Engineer: The target is bacterial Mini-ribonuclease 3, with this sequence: MLFGKSFNKALSEQERLKQVKEIPLRSLAHLGDAVFELFERERELLASVTVKNMHDQVVSRVNSKEQARLIALLKPNLTEDELDIVRRARNLKPAGFRRNVEQTTLRQATAFEALIGYRFLTDEDRLKELLDLTDLA

The starting binder is: SLFEIFVNFAMSRFRYTMKIVRRRVGKDAELLREKSRELAEALIRILENLARKLGVPQSELQAHIAEFRRHVREVLRELLEEMAAQ

The two are predicted to dock like this:
């Protein structure tokens, strides 16, 4: 759809999934973080040109606590592949131990980001579904 | 590379989003320019942060930022021309 991206489209879907699973989970999380922030900035920009009393400066709350909440809400809808990514990403050591954020929260935020990066590379329609679910929350 | 994939994605999203902005700002060319700059600056910050986290060399990052800025100028020029023609 709007993403229009296909990672290694010369490969079969099964082969592409294997290649993406070999990408370091921390790199997938970094990619997912960038993808999610891009969408949030688009939303903020578009809101700023909406007519009438929509002059709110929405300070982005794309933060570890919100992402931990979002992944918990998504879990019942995740496929086995997505759950595997989430579990593996939670085992990564979080950056920024001394930022007044609980370690469990940091791990869950990393899992959310890894999930986003995973589907950004593997299935744009599924990524849209996941993002739509985060909007309903 | 993951970074190049994201840069191409960001360029596509910039064009898509600015087409929506263009429809919403009517004939207000200055507002179109302002929003173009705001979005471009936000996306460049995201590119810089991702490049740092992925270990992308500075020379490669700067080449991609230059490419992105050329894209921004092209998109803005096209949208302003469309606005003036209507």
């Amino acid at each position: 759809m709007l993403f229009g991206k296909s990672f290694n489209k010369a490969l079969s879907e099964q082969e592409r999934l294997k290649q993406v699973k070999e990408i370091p989970l921390r790199s997938l999380a970094h990619l997912g973080d960038a993808v999610f922030e891009l969408f949030e900035r688009e939303r903020e920009l578009l809101a700023s040109v909406t007519v009438k009393n929509m002059h709110d400066q929405v300070v982005s709350r794309v933060n570890s606590k919100e992402q931990a909440r979002l992944i918990a809400l998504l879990k019942p809808n995740l496929t086995e592949d997505e759950l595997d990514i989430v579990r593996r990403a939670r085992n990564l050591k979080p950056a920024g131990f001394r930022r007044n954020v609980e370690q469990t929260t940091l791990r869950q935020a990393t899992a959310f980001e890894a999930l986003i990066g995973y589907r950004f590379l593997t299935d744009e329609d599924r990524l849209k579904e996941l993002l739509d679910l985060t909007d309903l929350a | 590379s993951l970074f190049e994939i994201f840069v191409n994605f960001a360029m596509s999203r910039f064009r898509y989003t600015m087409k929506i902005v263009r429809r919403r700002v009517g004939k207000d060319a200055e507002l179109l320019r302002e929003k173009s700059r705001e979005l471009a600056e936000a996306l460049i910050r995201i590119l810089e942060n991702l490049a740092r986290k992925l270990g992308v060399p500075q020379s490669e990052l700067q080449a991609h930022i230059a490419e992105f800025r050329r894209h921004v100028r092209e998109v803005l020029r096209e949208l302003l021309e469309e606005m003036a023609a209507q």

Analyst: All structures and binding outcomes here are computed predictions, not laboratory measurements.

Engineer: The first mutant swaps F to M at position 6, in the binder's first helix, where the ring rests against target L31, A34, V35 and L38. Is it predicted to be a better binder than the starting design?

Analyst: No, they're predicted to be on par. Methionine reaches the same residues, so a flexible hydrophobic chain seems able to stand in for the ring. The starting design stays.

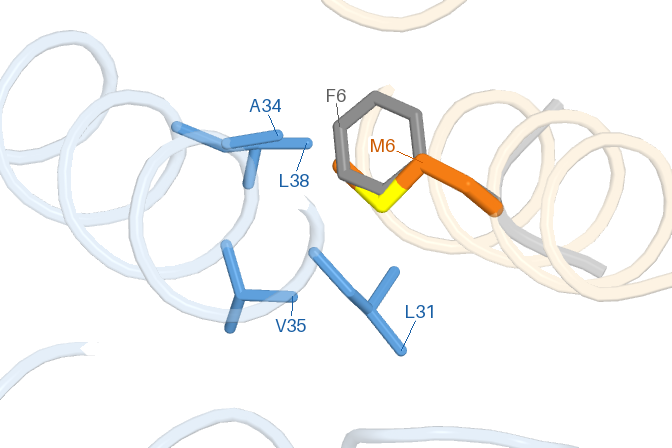
F to M at binder position 6, with the old side chain gray, the new one orange, and target L31, A34, V35 and L38 blue. In every panel, a dashed line is a polar contact in that particular model; the text counts only contacts that most of the models share.

Engineer: Take that swap again and add L to Y at position 43, a second-helix leucine touching target L38. Is the predicted effect on affinity positive, negative or null?

Analyst: Null, by prediction. M6 keeps its contacts, while Y43 touches target L38 and hydrogen-bonds to target E42. That bond brings no evident gain, perhaps because it merely replaces bonds to water. Neither swap is kept.

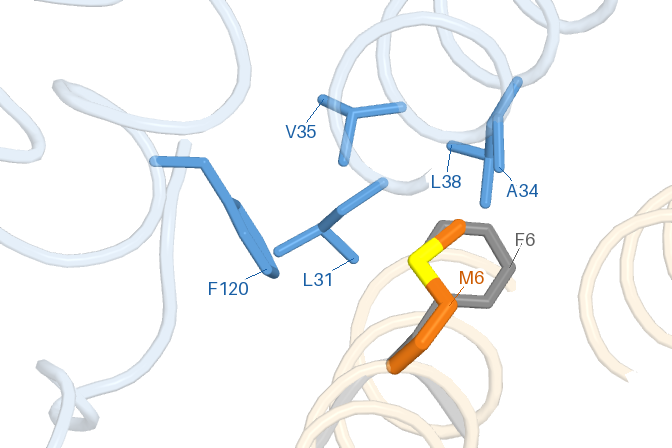
F to M at binder position 6, beside target L31, A34, V35, L38 and F120.

Engineer: G26 sits in a binder loop, with no lasting contact with the target. With G to E at position 26, should we expect improvement?

Analyst: Yes, improvement is expected, and this becomes the best design so far. E26 makes no lasting contact either, although binder F9 now reaches target L2. Replacing a flexible glycine might steady the loop, but the contacts at this position don't explain the gain.

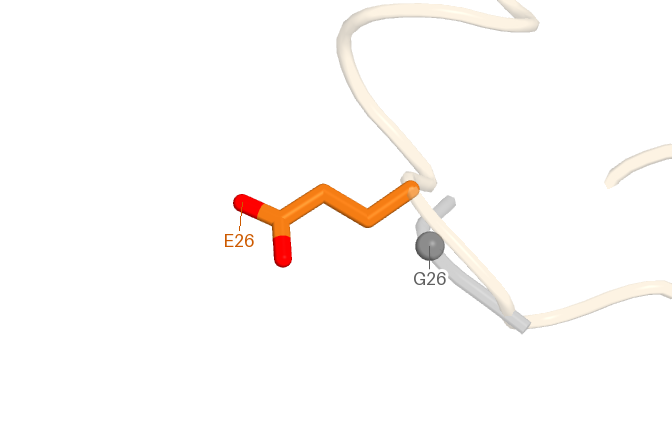
G to E at binder position 26, with no target residue near enough to be drawn.

Engineer: Building on E26, consider K to L at position 53. This second-helix lysine lies against target H30 and forms a salt bridge with target D33. Does the model give the target a stronger partner?

Analyst: No, a weaker one is predicted, so K53 stays. The binder adopts a different pose, with L53 against target S27 and L31. Leucine cannot pair with aspartate, and losing that pairing may be what lets the binder shift.

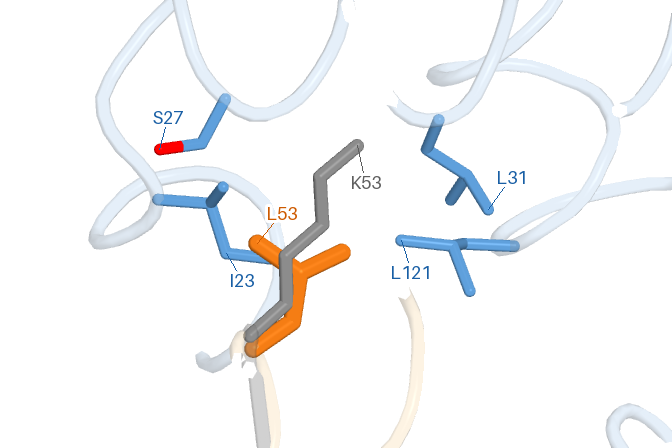
K to L at binder position 53, with the old binder laid onto the new pose near target I23, S27, L31 and L121.

Engineer: What about A to G at position 42, where the binder's second helix meets target R41? Is that a better binder in the model?

Analyst: No, it's predicted to be poorer and is dropped. Glycine hardly reaches target R41, and binder R45 now sits close to that like charge. Lost packing, repulsion and glycine's tendency to loosen helices could all contribute.

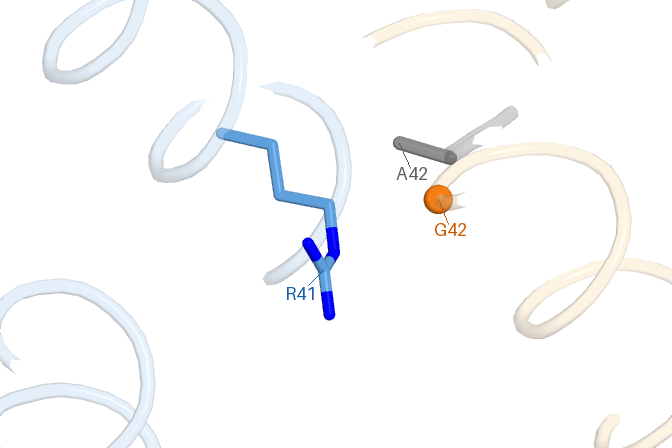
A to G at binder position 42, next to target R41.

Engineer: Now I to V at position 5 with L to E at position 50. Binder I5 touches target F7, F120 and L121, and binder L50 touches target H30, L31 and A34. Which way does predicted affinity move?

Analyst: The computed effect is negative, so both are dropped. V5 loses target L121, and binder F9 loses target L2. E50 retains only target A34 and lies near the negative charge of target D33. Thinner packing and repulsion are both plausible, but the swaps share the result.

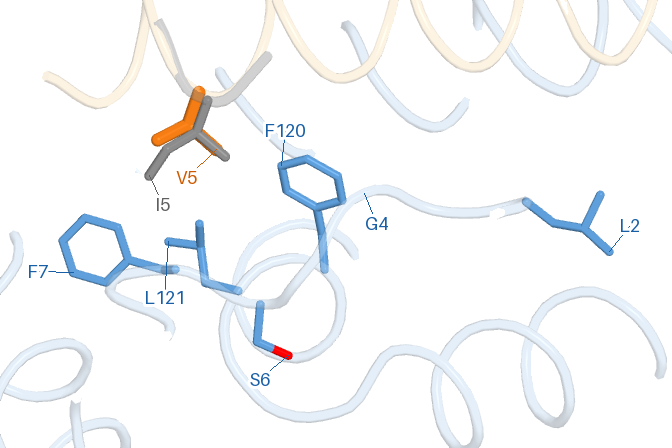
I to V at binder position 5, among target residues including F7, F120 and L121.

Engineer: Suppose we combine V to F at position 7, which has no stable target contact, with L to F at position 43, which touches target L38. Should we expect a gain?

Analyst: No, expect a decline, so neither stays. Binder F7 still makes no stable contact, F43 touches target L38 and E42, and binder L2 picks up target S27. Those added contacts don't explain the loss. The bulky rings might disturb the binder's own packing.

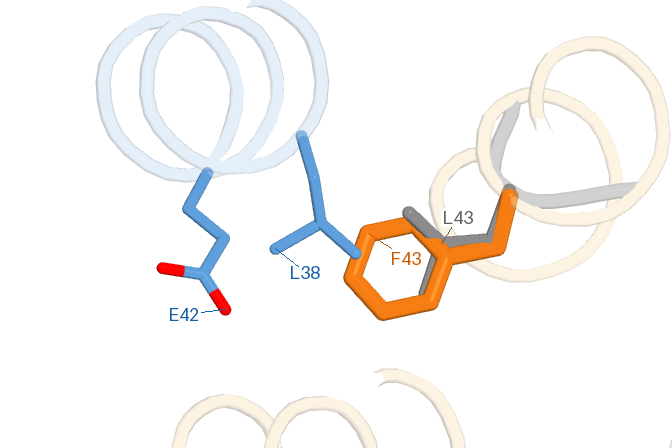
L to F at binder position 43, beside target L38 and E42.

Engineer: The next mutant has L to R at position 31 and L to M at position 47. Both are in the binder's second helix, and neither leucine consistently touches the target. Is it predicted to be a stronger partner?

Analyst: Yes, the prediction is stronger, and both swaps join E26 in the best design so far. R31 hydrogen-bonds to the backbone of target S48 and lies against target V49, while M47 stays out of contact. Arginine's reach and polar tip offer a likely explanation, though M47 could help indirectly.

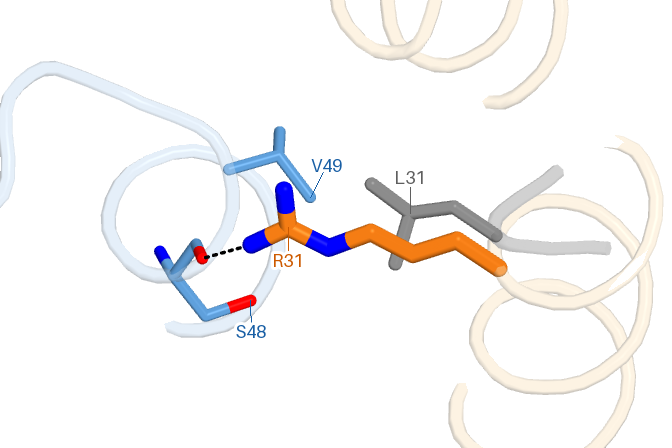
L to R at binder position 31, near target S48 and V49.

Engineer: From that design, take F to I at position 6 and I to Y at position 46. Binder F6 covers the patch from target L31 to L38, and binder I46 touches target A34, E37 and L38. Does it bind better in the model?

Analyst: No, it's predicted to be far poorer, and both are dropped. I6 keeps only target L31 and A34, and Y46 only target E37. Binder R13, A42 and L50 also lose contacts. Both helices give up packing around target L38, which may explain the large drop.

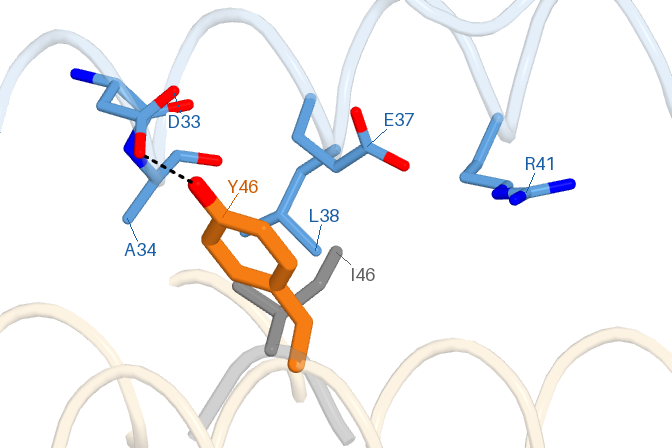
I to Y at binder position 46, near target D33, A34, E37, L38 and R41.

Engineer: Consider E to Y at position 38 with L to E at position 50. Binder E38 only grazes target L45, while L50 touches target H30, L31 and A34. What is the predicted effect?

Analyst: Null in the model, so neither is kept. Y38 hydrogen-bonds to target R41 and packs against it and target L45, V51 and M54. E50 touches target H30 and A34 and bonds to the backbone of target L31. Binder K35 gains a backbone bond to target L45, but binder L2, R24 and R31 each lose an interaction. Gains and losses may cancel.

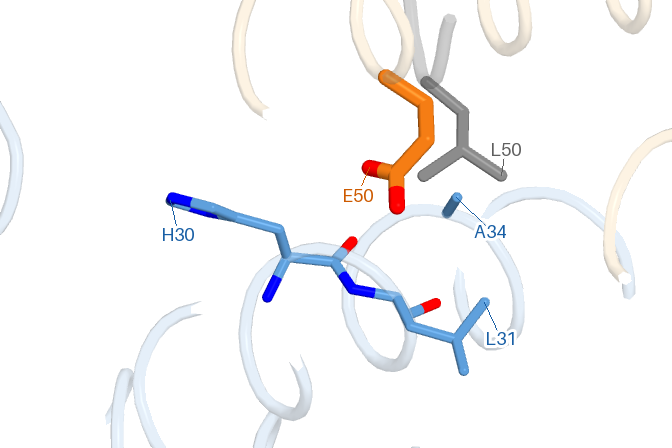
L to E at binder position 50, beside target H30, L31 and A34.

Engineer: Next, F to V at position 6, on its hydrophobic patch, and R to V at position 13. This first-helix arginine touches target M1, L38 and F39 and forms a salt bridge with target E42. Should we expect improvement?

Analyst: No, expect no meaningful change, and neither is carried forward. Both valines scarcely reach the target, and the salt bridge disappears. Binder Y16 gains target L2, but binder L2, F9 and L50 lose contacts. The contacts don't explain why so much loss is tolerated.

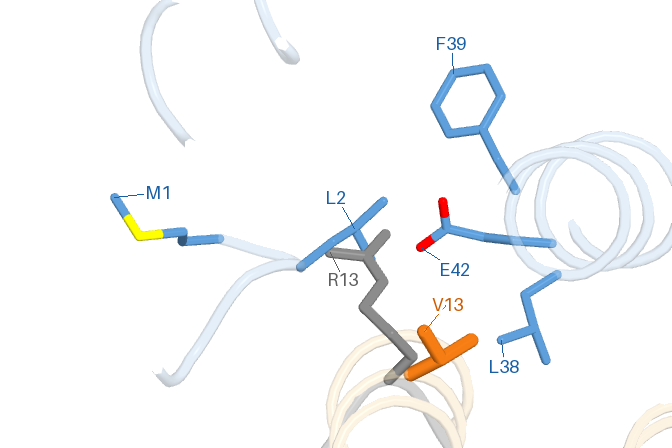
R to V at binder position 13, near target M1, L2, L38, F39 and E42.

Engineer: What about I to V at position 5, against target F7, F120 and L121, with L to R at position 54, against target S27 and H30? Is a stronger partner predicted?

Analyst: No, an equivalent one is predicted, so neither stays. V5 again loses target L121, and binder L50 loses target L31. R54 keeps the leucine's neighbours and hydrogen-bonds to both, which might offset the lost packing.

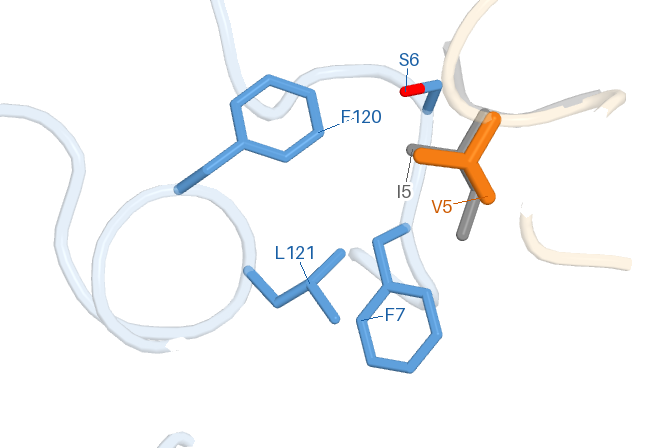
I to V at binder position 5, near target S6, F7, F120 and L121.

Engineer: Now I to V at position 20, a first-helix residue on target L46, and N to K at position 49, a second-helix residue just brushing target D33. Is that computed to bind better?

Analyst: No, the predictions are level, and both are set aside. V20 still touches target L46, and K49 forms a salt bridge with target E37. Such bridges often add little when exposed to water, or this one may be balancing the smaller valine.

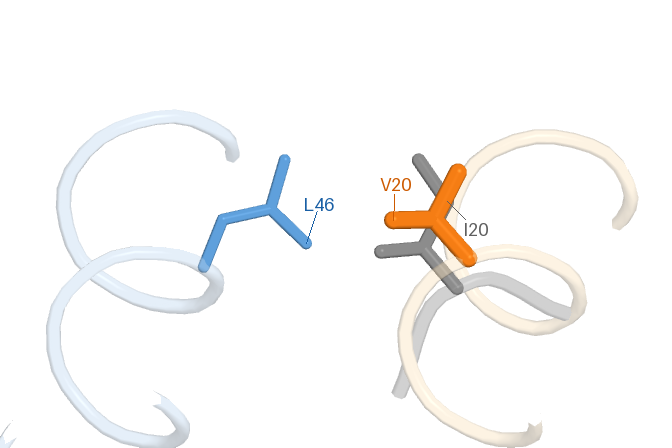
I to V at binder position 20, beside target L46.

Engineer: Binder V21, in the first helix, only skims target L45, L46 and V49. What does V to I at position 21 do to predicted affinity?

Analyst: The predicted effect is null, and V21 stays. Isoleucine packs against target L45 and L46, and binder E38 settles against L45 too. The extra carbon seems to fit but add too little to matter.

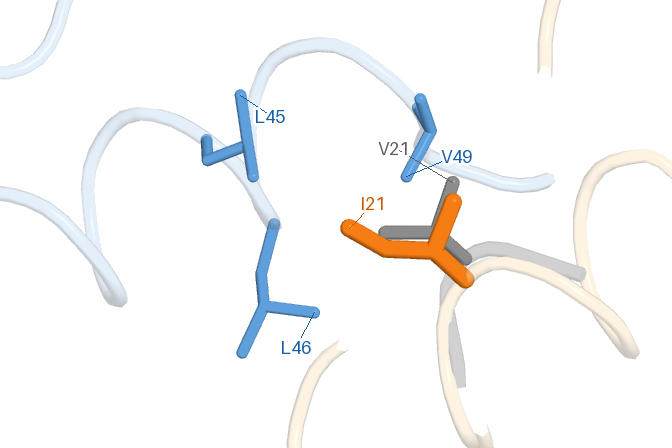
V to I at binder position 21, near target L45, L46 and V49.

Engineer: Take R to K at position 31 with K to E at position 35. Binder R31 bonds to the backbone of target S48 and touches target V49. Binder K35, a helical turn along, bonds to S48 and lies across target L45 and V49. Should we expect a gain?

Analyst: No, expect a decline, so both are dropped. K31 has no lasting contact, E35 only brushes target L45, and binder R13 loses target F39. Losing the bonds to S48 is a likely cause, though the two swaps can't be separated.

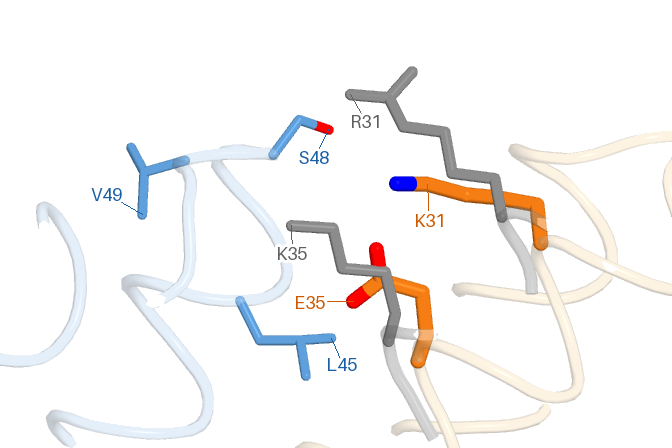
K to E at binder position 35 and R to K at position 31, near target L45, S48 and V49.

Engineer: Another mutant has K to A at position 35 and K to T at position 53. Those lysines hold the hydrogen bond to target S48 and the salt bridge to target D33, respectively. Is it a stronger partner in the model?

Analyst: No, a far weaker one is predicted, and neither is kept. A35 touches only target L45, and T53 only target H30. Binder V21 gains target L45, but R31 loses its bond to S48. Removing polar anchors at both ends of the helix probably accounts for the large decline.

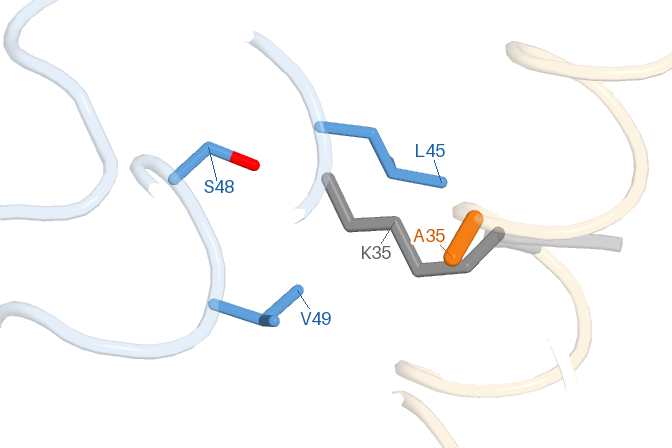
K to A at binder position 35, near target L45, S48 and V49.

Engineer: And K to Q at position 35 alone, replacing the lysine that meets target L45, S48 and V49? Is that predicted to be a better binder?

Analyst: No, it's predicted to be poorer, so K35 stays. Glutamine keeps the packing on L45 and V49 but not the bond to S48, even as binder R31 gains a bond to the backbone of V49. Every replacement at 35 has lost its S48 bond, which suggests lysine's long, charged chain matters.

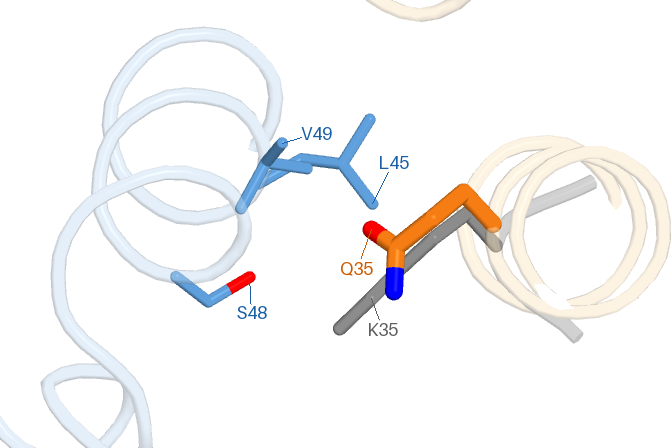
K to Q at binder position 35, near target L45, S48 and V49.

Engineer: What is the predicted effect of R to Q at position 13, where arginine touches target M1, L38 and F39 and pairs with target E42?

Analyst: Negative, by prediction, so R13 stays. Glutamine replaces the salt bridge with a hydrogen bond and loses target F39, while binder T17 stops packing against E42. The lost charge can't be the whole story, since valine here, alongside V6, was predicted to hold level.

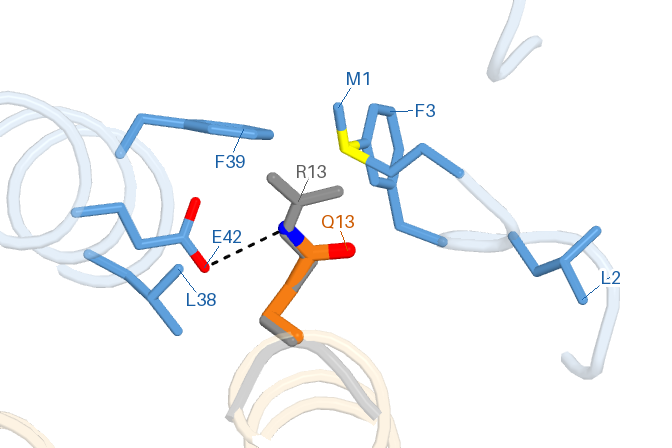
R to Q at binder position 13, near target M1, L2, F3, L38, F39 and E42.

Engineer: With F to Y at position 6, on target L31, A34, V35 and L38, and L to N at position 54, on target S27 and H30, should we expect improvement?

Analyst: No, expect no meaningful change, and neither is kept. Y6 retains only target A34 and L38, while N54 hydrogen-bonds to target H30. Binder L2, R13 and L50 each lose a contact. The new bond may compensate, or these positions may simply be forgiving.

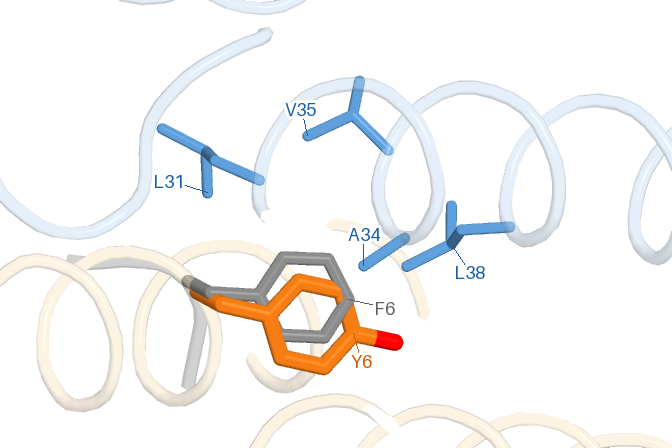
F to Y at binder position 6, beside target L31, A34, V35 and L38.

Engineer: Which design comes out best overall?

Analyst: The one with G to E at position 26, L to R at position 31 and L to M at position 47. It is predicted to bind far better than the start, with a confidently modelled interface. Its sequence is: SLFEIFVNFAMSRFRYTMKIVRRRVEKDAERLREKSRELAEALIRIMENLARKLGVPQSELQAHIAEFRRHVREVLRELLEEMAAQ

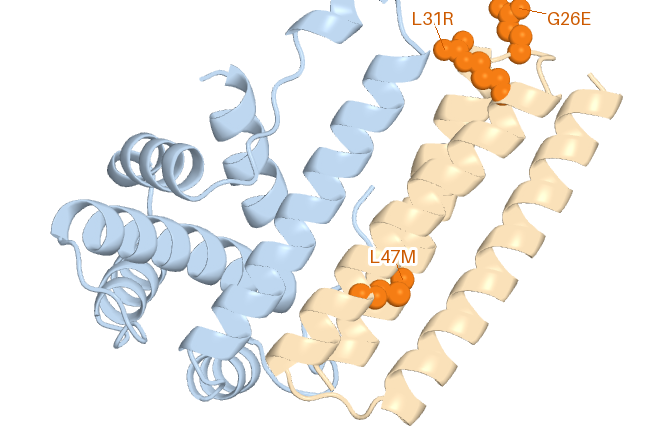
The final complex, with the target pale blue, the binder pale orange and the side chains that differ from the start as orange spheres.

Engineer: So what does this target want from a binder?

Analyst: The predictions favor a hydrophobic centre with polar anchors at either end. Binder F6, F9, L43, I46 and L50 cover the surface around target L31, A34, V35 and L38, while binder L2 and I5 meet the patch around target L121. F9 and L2 were never varied, so their importance is inferred from contacts.

The anchors are long, positively charged side chains: binder R31 and K35 at target S48 and V49, and binder K53 at target D33. The predictions also favor alanine over glycine at 42, glutamate over glycine in the loop at 26, and arginine over glutamine at 13, though that salt bridge seems dispensable in one pairing. M47 comes with R31, and its own contribution is unknown.

Binder positions 6, 21 and 54 look tolerant, but extra contacts alone often bring no predicted gain. The changes to avoid, by these predictions, are replacing the lysines at 35 and 53 and thinning both helices' packing against target L38 at once.